Q: The target is a type 11 methyltransferase from Micromonosporaceae: MTTTTGYMFDNSTDEAARQLRFLGEILDSGTRRILTEIGLRPGWKVTDLGAGAGTLTSWLADQVGPGGHVTAVDLDPRYIPAGANVTVRAGDIRTMELDGSQQAVVARLVLMHLPEREQVLAQLVHALAPGGAIVVEDWDCTWRDMIRRSPSPRATQLVEQFQECLQSFGESRGADMGWAKRAQEAMLRLGLMDVESRIESRSWYGGTGICLLHRSNSIQREPQLLEAGMTHEDLAELRQVLMDPELVLSGYLMHSTVGRRPSPA

The starting binder is this nanobody: QVQLVESGGGMVQPGGSLRLSCAASGFPVGYFDMSWVRRAPGKGPEWVSTIESRNGKTNYADSVKGRFTISRDNAKNTLYLQMNSLKPEDTALYYCAAELGLFGPTHWGQGTQVTVSS

Predicted starting complex, target first:
């Protein structure tokens, strides 16, 4: 017989996998569009930093083909699928070295969490081949007017309370909730060329997209939410609200900032 | 291969002490916020303590302040919870947790049982 874990936490691996899937569902289409626009093609070497569930990694591997290569980096790489042209590296981006041969480096929802973000960005620039592109995508969490439609004043209260708690967690952990707005300036200071930023968000009905992510996050962080003053009843109601199709939420503002390492003339 | 394995639980009389360990693999414990959470029989989860990655700041639930101490040993990649002056209400399954990102999942261990009774 397999060893059993505690009550709620017996399902933690399943919920972790669901949360990573929701992130991919929210973000991958936008990231794929940016990568296509920068010229992603067969033969490229690409690094996917913070690869999470590896759904972007798998797509990249298909795009670069057997003549190309994808390096996927995550602290928890167990969700990243194996592939013949994929190297999975378990490691901390802050101390990891990459060679200078990458045609693209993607860092999605990584730099916003790192106090060393600008130092890390400088290191990632050195991983690029001449003419290679870096794609930094981070959420601007300082904009929080996200409720487009609410089924009730109680639903509004619960969503707002949850967002307040989540922001407080990020601040206490050194996340910079507004870093995304400064990424373009940081790239310009590093001498990158053709720097531009695209800002996207979309709305989601309850039971879809960002609402599923928020529900999963409320489960994953239940002890911290209880400590912050939400009750078990509040959390149960919040989770029902996040599944209610009468709720409409925007996602956070995703800033996709792209810059290129200069090419010799 | 992120893995968290708790140990050091057992039976102890009221007023006694235990030290729980959480051996981590697949990531450095000093780079992420690490927490202890407990679940008593028939109760929901209760946060016990956190050590913050960046500054090493420790935080405790009111119910354990002054009695419990969270710490880490980066060379051994291990988180600890020193539990002193134990009470029957401290009886629970104790879990180690790692916060790997604000929007990503929390990683949990399997837990170690602590029982405080005469």
């Amino acid at each position: 017989m397999t060893t059993t874990t505690g009550y709620m936490f017996d399902n933690s691996t399943d919920e972790a996998a669901r949360q990573l899937r929701f992130l991919g569902e929210i973000l991958d289409s936008g990231t794929r569009r940016i990568l296509t626009e920068i010229g992603l093609r067969p033969g490229w070497k690409v690094t996917d930093l913070g690869a999470g569930a590896g759904t972007l990694t798998s797509w990249l591997a298909d795009q670069v083909g057997p003549g190309g290569h994808v390096t996927a980096v995550d602290l928890d790489p167990r969700y990243i699928p194996a592939g013949a042209n994929v190297t999975v590296r378990a490691g901390d981006i802050r101390t990891m070295e990459l060679d200078g041969s990458q045609q693209a480096v993607v860092a999605r929802l990584v730099l916003m969490h790192l106090p060393e973000r600008e130092q890390v960005l400088a290191q990632l620039v050195h991983a690029l081949a001449p003419g290679g592109a870096i794609v930094v995508e981070d959420w601007d969490c300082t904009w929080r007017d996200m409720i487009r439609r609410s089924p009730s004043p109680r639903a509004t209260q619960l969503v707002e309370q949850f967002q307040e708690c989540l922001q407080s967690f990020g601040e206490s952990r050194g996340a910079d909730m507004g870093w995304a707005k400064r990424a373009q300036e940081a790239m310009l200071r590093l001498g990158l060329m053709d720097v531009e930023s695209r800002i996207e968000s979309r709305s989601w009905y309850g039971g879809t997209g960002i609402c599923l992510l928020h529900r999963s996050n409320s489960i994953q962080r239940e002890p911290q939410l209880l400590e912050a003053g939400m009750t078990h009843e509040d959390l149960a109601e919040l989770r029902q609200v996040l599944m209610d199709p009468e709720l409409v939420l925007s996602g956070y503002l995703m800033h996709s900032t792209v810059g290129r390492r200069p090419s010799p003339a | 291969q992120v893995q968290l394995v708790e140990s050091g639980g057992g039976m102890v009389q009221p007023g006694g002490s235990l030290r729980l360990s959480c051996a981590a693999s697949g990531f450095p414990v000093g780079y992420f916020d690490m927490s202890w959470v407990r679940r008593a029989p028939g109760k929901g989860p209760e946060w016990v303590s956190t050590i913050e990655s960046r500054n090493g700041k420790t935080n405790y639930a009111d119910s354990v302040k002054g009695r419990f101490t969270i710490s880490r040993d980066n060379a051994k990649n291990t988180l600890y919870l020193q539990m002193n002056s134990l009470k029957p209400e401290d009886t629970a399954l104790y879990y180690c947790a790692a916060e790997l990102g604000l929007f990503g999942p929390t990683h949990w261990g399997q837990g170690t049982q602590v029982t405080v009774s005469s």

A: All structures and binding changes here are computed by a model that judges predicted interfaces; none is measured.

Q: Numbering each chain sequentially, what happens with the binder mutations S to N at position 35 in CDR1 and P to K at position 105 in CDR3?

A: Together they are predicted to impair binding severely, so the starting design remains the baseline. Binder S35 only grazes target Q224, while P105 rests against target A16 and L20. Lysine may suit that nonpolar patch poorly, but the model cannot place this variant reliably, and neither mutation can be singled out.

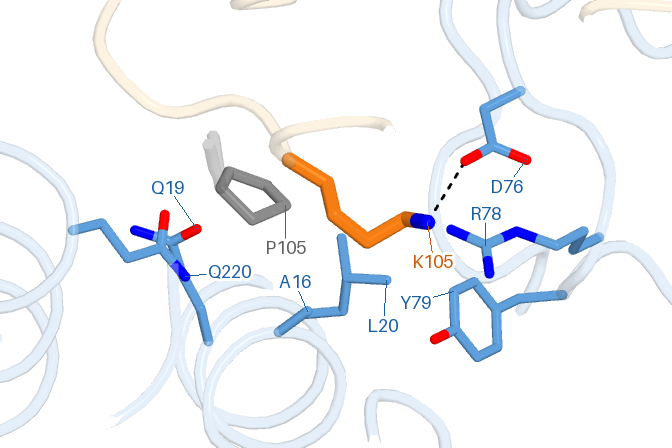
P to K at binder position 105, with the old side chain gray, the new one orange and target residues, including A16 and L20, blue. These views use one predicted model apiece and draw its polar contacts as dashes; a bond that most other predictions lack is treated as absent in the text.

Q: What about D to F at position 33 in CDR1, with P to L at position 105?

A: This variant is far inferior by the score and is dropped. Binder D33 forms a salt bridge with target R173, which phenylalanine cannot make, and leucine lacks proline's restraint on the backbone. Either loss could matter, though there is no dependable structure to show the new contacts.

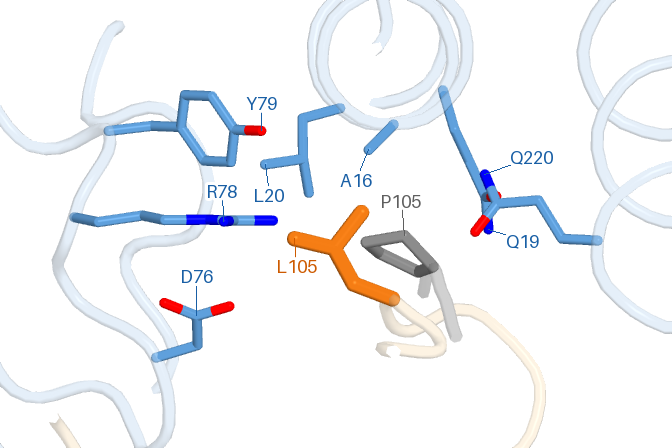
P to L at binder position 105, with target A16, L20 and Y79.

Q: And E to L at position 52 and R to Y at position 54, both in CDR2, with T to V at position 106 in CDR3?

A: The combination is predicted to improve binding and becomes the baseline. Binder E52 hardly reaches target S172, whereas L52 lies against target R173. Binder Y54 keeps the contact with target P115 while removing a positive charge near target R94. Binder V106 gives up threonine's side-chain hydrogen bond to target Q220, but keeps the backbone one and also touches target R221. Less repulsion and better packing are plausible reasons, with no single mutation isolated.

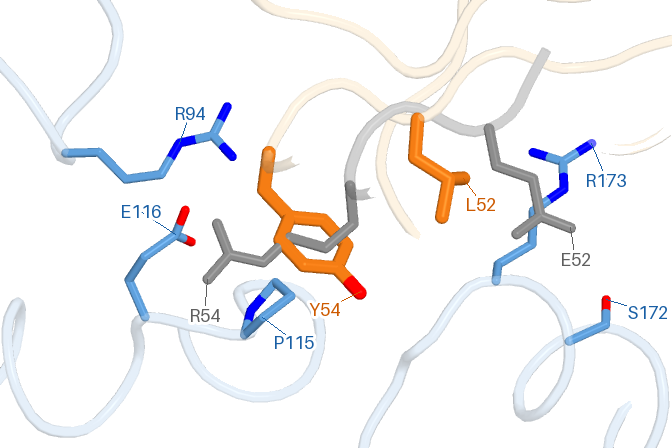
R to Y at binder position 54 and E to L at position 52, with target R94, P115 and R173.

Q: How does Y to H at position 31 in CDR1 fare alongside F to R at position 103 in CDR3?

A: By the model, this variant is much less likely to bind, and the baseline stands. Binder Y31 touches target L75, G91 and D92, while F103 nestles among target M112, H113, W139, C141 and Y252. Putting a charge in that largely hydrophobic pocket is probably costly, but no reliable complex emerges, and the histidine may contribute.

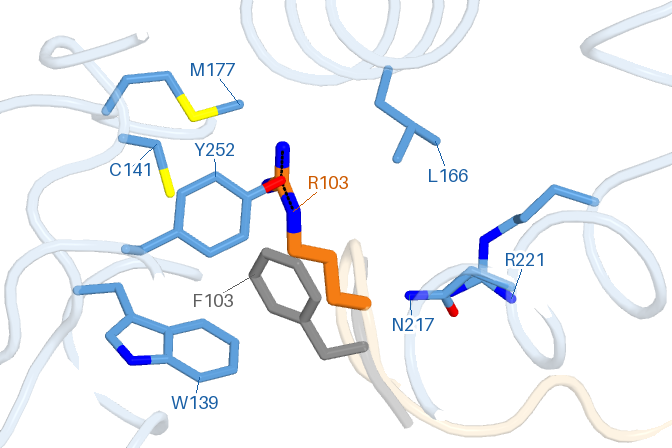
F to R at binder position 103, with target W139, C141 and Y252.

Q: What comes of T to E at position 50 and S to Q at position 53, both in CDR2?

A: The pair is predicted to be advantageous, and both mutations carry forward. Where binder T50 simply touches target R173, E50 forms a salt bridge with it. Binder Q53 hydrogen-bonds to target R94, as the serine does. The added charge pairing looks the likelier explanation, although the two effects cannot be separated.

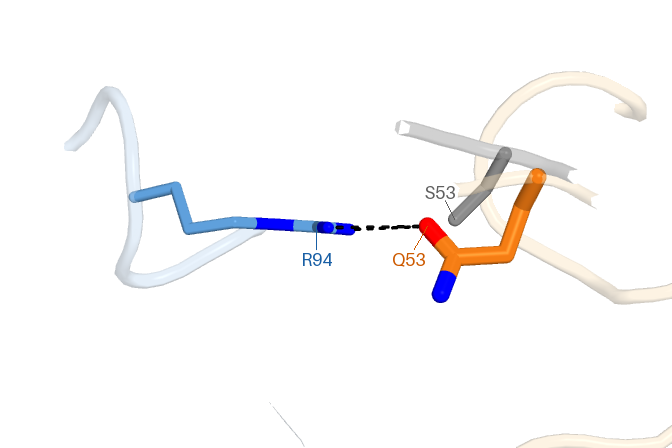
S to Q at binder position 53, with target R94.

Q: Within CDR3, what about L to Y at position 102 and V to L at position 106?

A: They are predicted to be highly damaging and are not kept. Binder L102 fits against target L166, F169, G170 and M177, and V106 against target Q220 and R221. Both replacements are larger, so crowding is possible, but the variant's placement is too uncertain to tell.

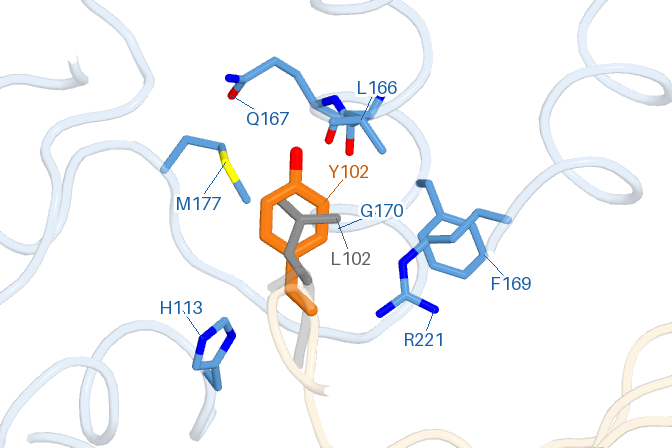
L to Y at binder position 102, with target L166, F169, G170 and M177.

Q: What does F to M at position 103 do alone?

A: It leaves the design far inferior by the score, so phenylalanine stays. Binder M103 retains the backbone hydrogen bond to target Q19 and still meets target W139 and Y252, but loses target M112 and C141. Hydrophobicity alone seems insufficient: a flexible chain may fill this pocket less well than a broad, rigid ring.

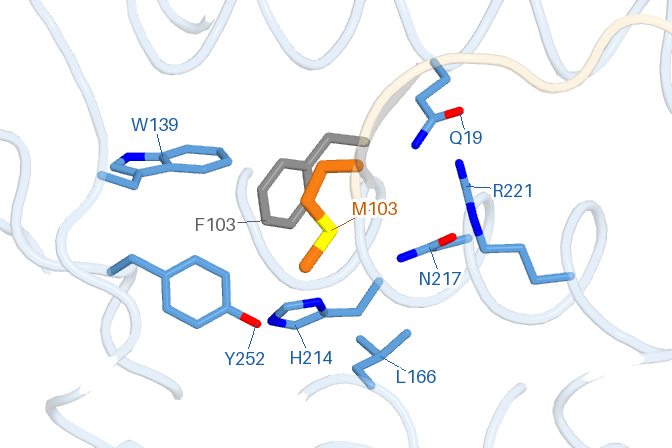
F to M at binder position 103, with target Q19, W139 and Y252.

Q: Suppose the mutations are D to Q at position 33, Q to D at position 53 and P to L at position 105?

A: That set is predicted to impair binding greatly, leaving the baseline unchanged. Binder Q33 trades the salt bridge with target R173 for a hydrogen bond to its backbone. Binder D53 turns a hydrogen bond with target R94 into a salt bridge, and L105 adds target Y79 to its contacts with A16 and L20. Losing the charge at 33 or proline's rigidity may outweigh those gains.

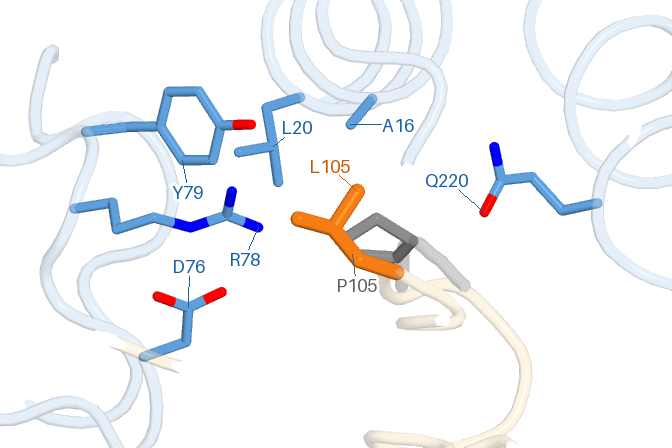
P to L at binder position 105, with target A16, L20 and Y79.

Q: How about G to Y at position 101 with L to E at position 102, in CDR3?

A: The model finds this variant much less likely to bind, and it is set aside. Binder G101 hydrogen-bonds through its backbone to target R221, where a bulky ring may not fit. Glutamate would bring a charge into the nonpolar surroundings of binder L102. Without a trustworthy structure for the variant, both ideas remain inferences.

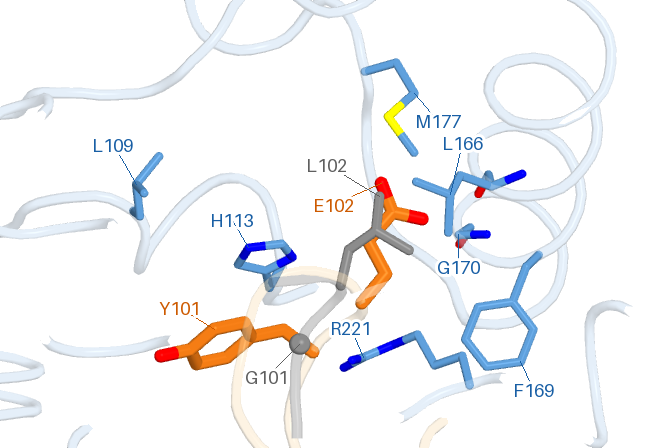
L to E at binder position 102 and G to Y at position 101, with target L166, M177 and R221.

Q: And E to R at position 99, also in CDR3, with F to V at position 103?

A: These are predicted to be severely damaging, so neither is retained. Binder E99 forms salt bridges with target R173 and R221 and a hydrogen bond with target Q224. Arginine there would face like charges, and valine could underfill the pocket around binder F103. The model gives no credible arrangement against which to check either explanation.

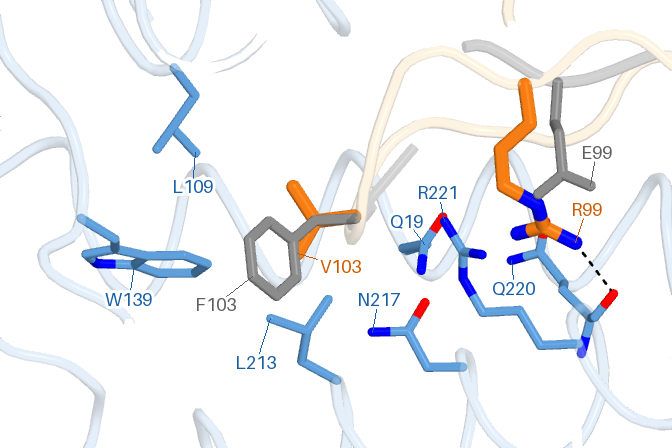
F to V at binder position 103 and E to R at position 99, with target W139, N217 and R221.

Q: What follows from Y to R at position 54 together with L to K at position 100 in CDR3?

A: The variant is inferior by the score, and the baseline holds. Binder Y54 lies against target P115, R173 and G174; arginine keeps only the P115 packing and hydrogen-bonds to the R173 backbone. Binder K100 preserves leucine's contact with target L75 and adds a salt bridge to target D74. These polar gains may not repay the lost packing and the extra positive charge on an arginine-rich surface.

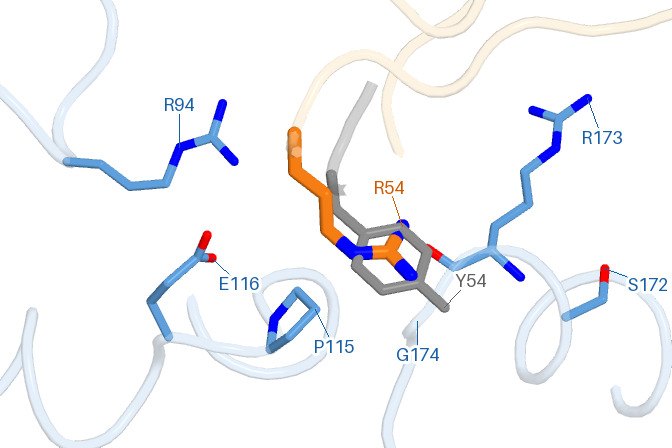
Y to R at binder position 54, with target R94, P115, R173 and G174.

Q: What about Y to S at position 31 by itself?

A: This variant is more likely to bind, by the model, and becomes the baseline. Binder S31 still touches target L75 and D92, and gains a hydrogen bond to D92 plus one from its backbone to target R94. The smaller side chain appears to put its hydroxyl where this polar patch can use it.

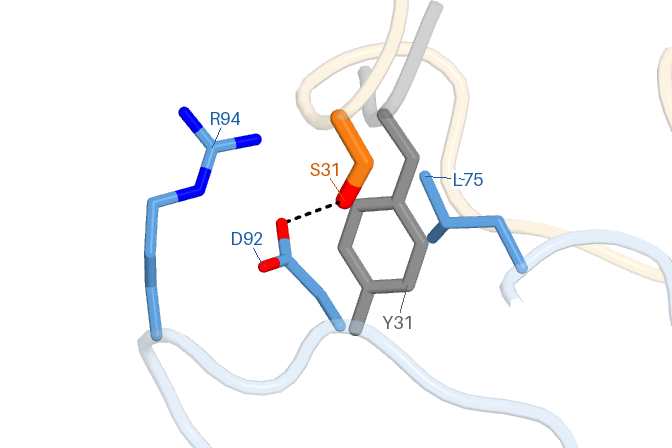
Y to S at binder position 31, with target L75, D92 and R94.

Q: And D to K at position 33?

A: The charge reversal is predicted to impair binding sharply, so aspartate remains. Binder K33 still touches target R173, but neighbouring positive charges replace the salt bridge. Binder S31 and Q53 also lose their hydrogen bonds to target R94. This suggests that the acid matters, consistent with the variants carrying phenylalanine or glutamine here.

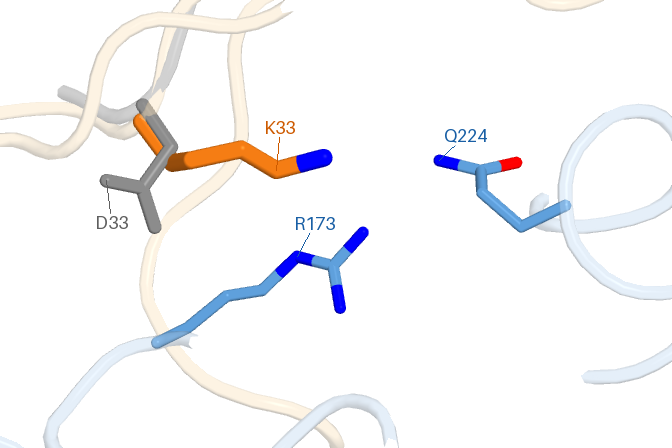
D to K at binder position 33, with target R173 and Q224.

Q: How do Y to V at position 54, L to I at position 100 and P to G at position 105 fare?

A: By the score, they make a far inferior design and are discarded. Binder V54 keeps target P115 but loses R173 and G174, while I100 maintains the contact with target L75. Binder G105 loses proline's packing against target A16 and L20, leaving only glancing contacts. Reduced packing and a looser CDR3 could both contribute.

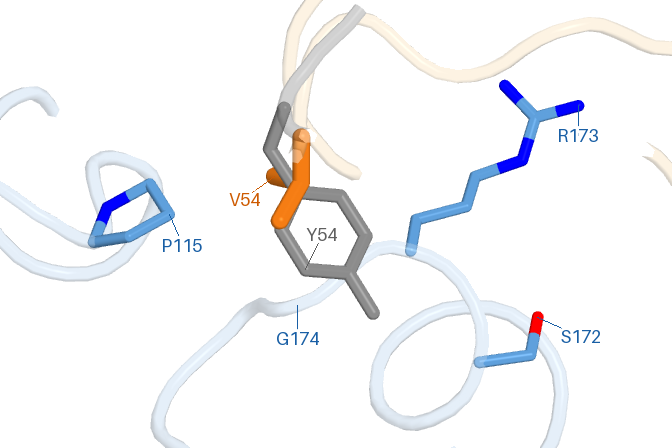
Y to V at binder position 54, with target P115, R173 and G174.

Q: What happens with F to N at position 103?

A: It is predicted to be very damaging, and the baseline is kept. Binder N103 holds the backbone bond to target Q19, touches target W139 and gains a hydrogen bond to target N217, but loses target M112, C141 and Y252. The polar bond apparently cannot replace the ring's packing.

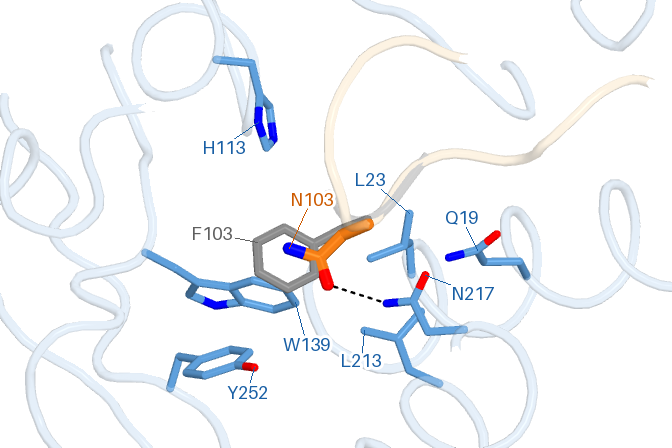
F to N at binder position 103, with target Q19, W139, N217 and Y252.

Q: Which design comes out best overall?

A: The current baseline, which is far superior to the start by the score. It carries Y to S at position 31, T to E at position 50, E to L at position 52, S to Q at position 53, R to Y at position 54 and T to V at position 106.

Its sequence is: QVQLVESGGGMVQPGGSLRLSCAASGFPVGSFDMSWVRRAPGKGPEWVSEILQYNGKTNYADSVKGRFTISRDNAKNTLYLQMNSLKPEDTALYYCAAELGLFGPVHWGQGTQVTVSS

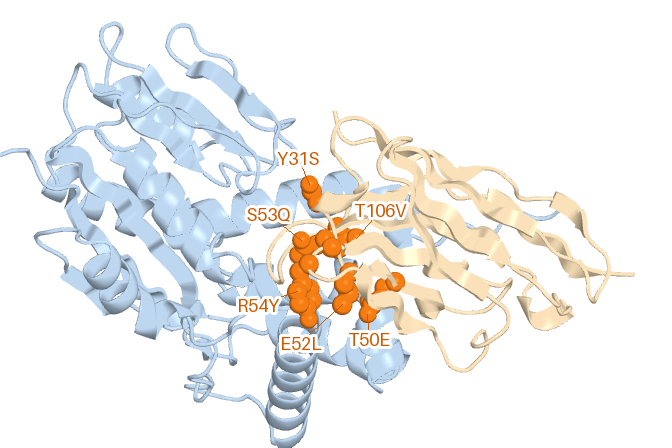
The whole final complex, with the target pale blue, the binder pale orange and side chains that differ from the start as orange spheres.

Q: What does this target want from a binder?

A: The predictions favor a hydrophobic CDR3 tip, with binder F103 in the pocket around target W139 and Y252, and binder L102 beside target L166 and M177. They also favor acids at binder positions 33, 50 and 99 around target R173, with E99 reaching target R221 too, and a small hydrogen-bonding residue at 31 near target D92.

Single mutations support binder F103, D33 and S31 most directly. Evidence for the rest comes from combinations, which also favor keeping G101 and P105 and using uncharged packing residues at 52, 54 and 106. Binder framework residues P45, W47 and W108 add contacts around target F9 and P223, but their preferences are untested.

The predictions argue against replacing the ring at 103, putting charge or extra bulk at 101 and 102, removing the proline at 105, or pointing positive side chains at the target's arginines.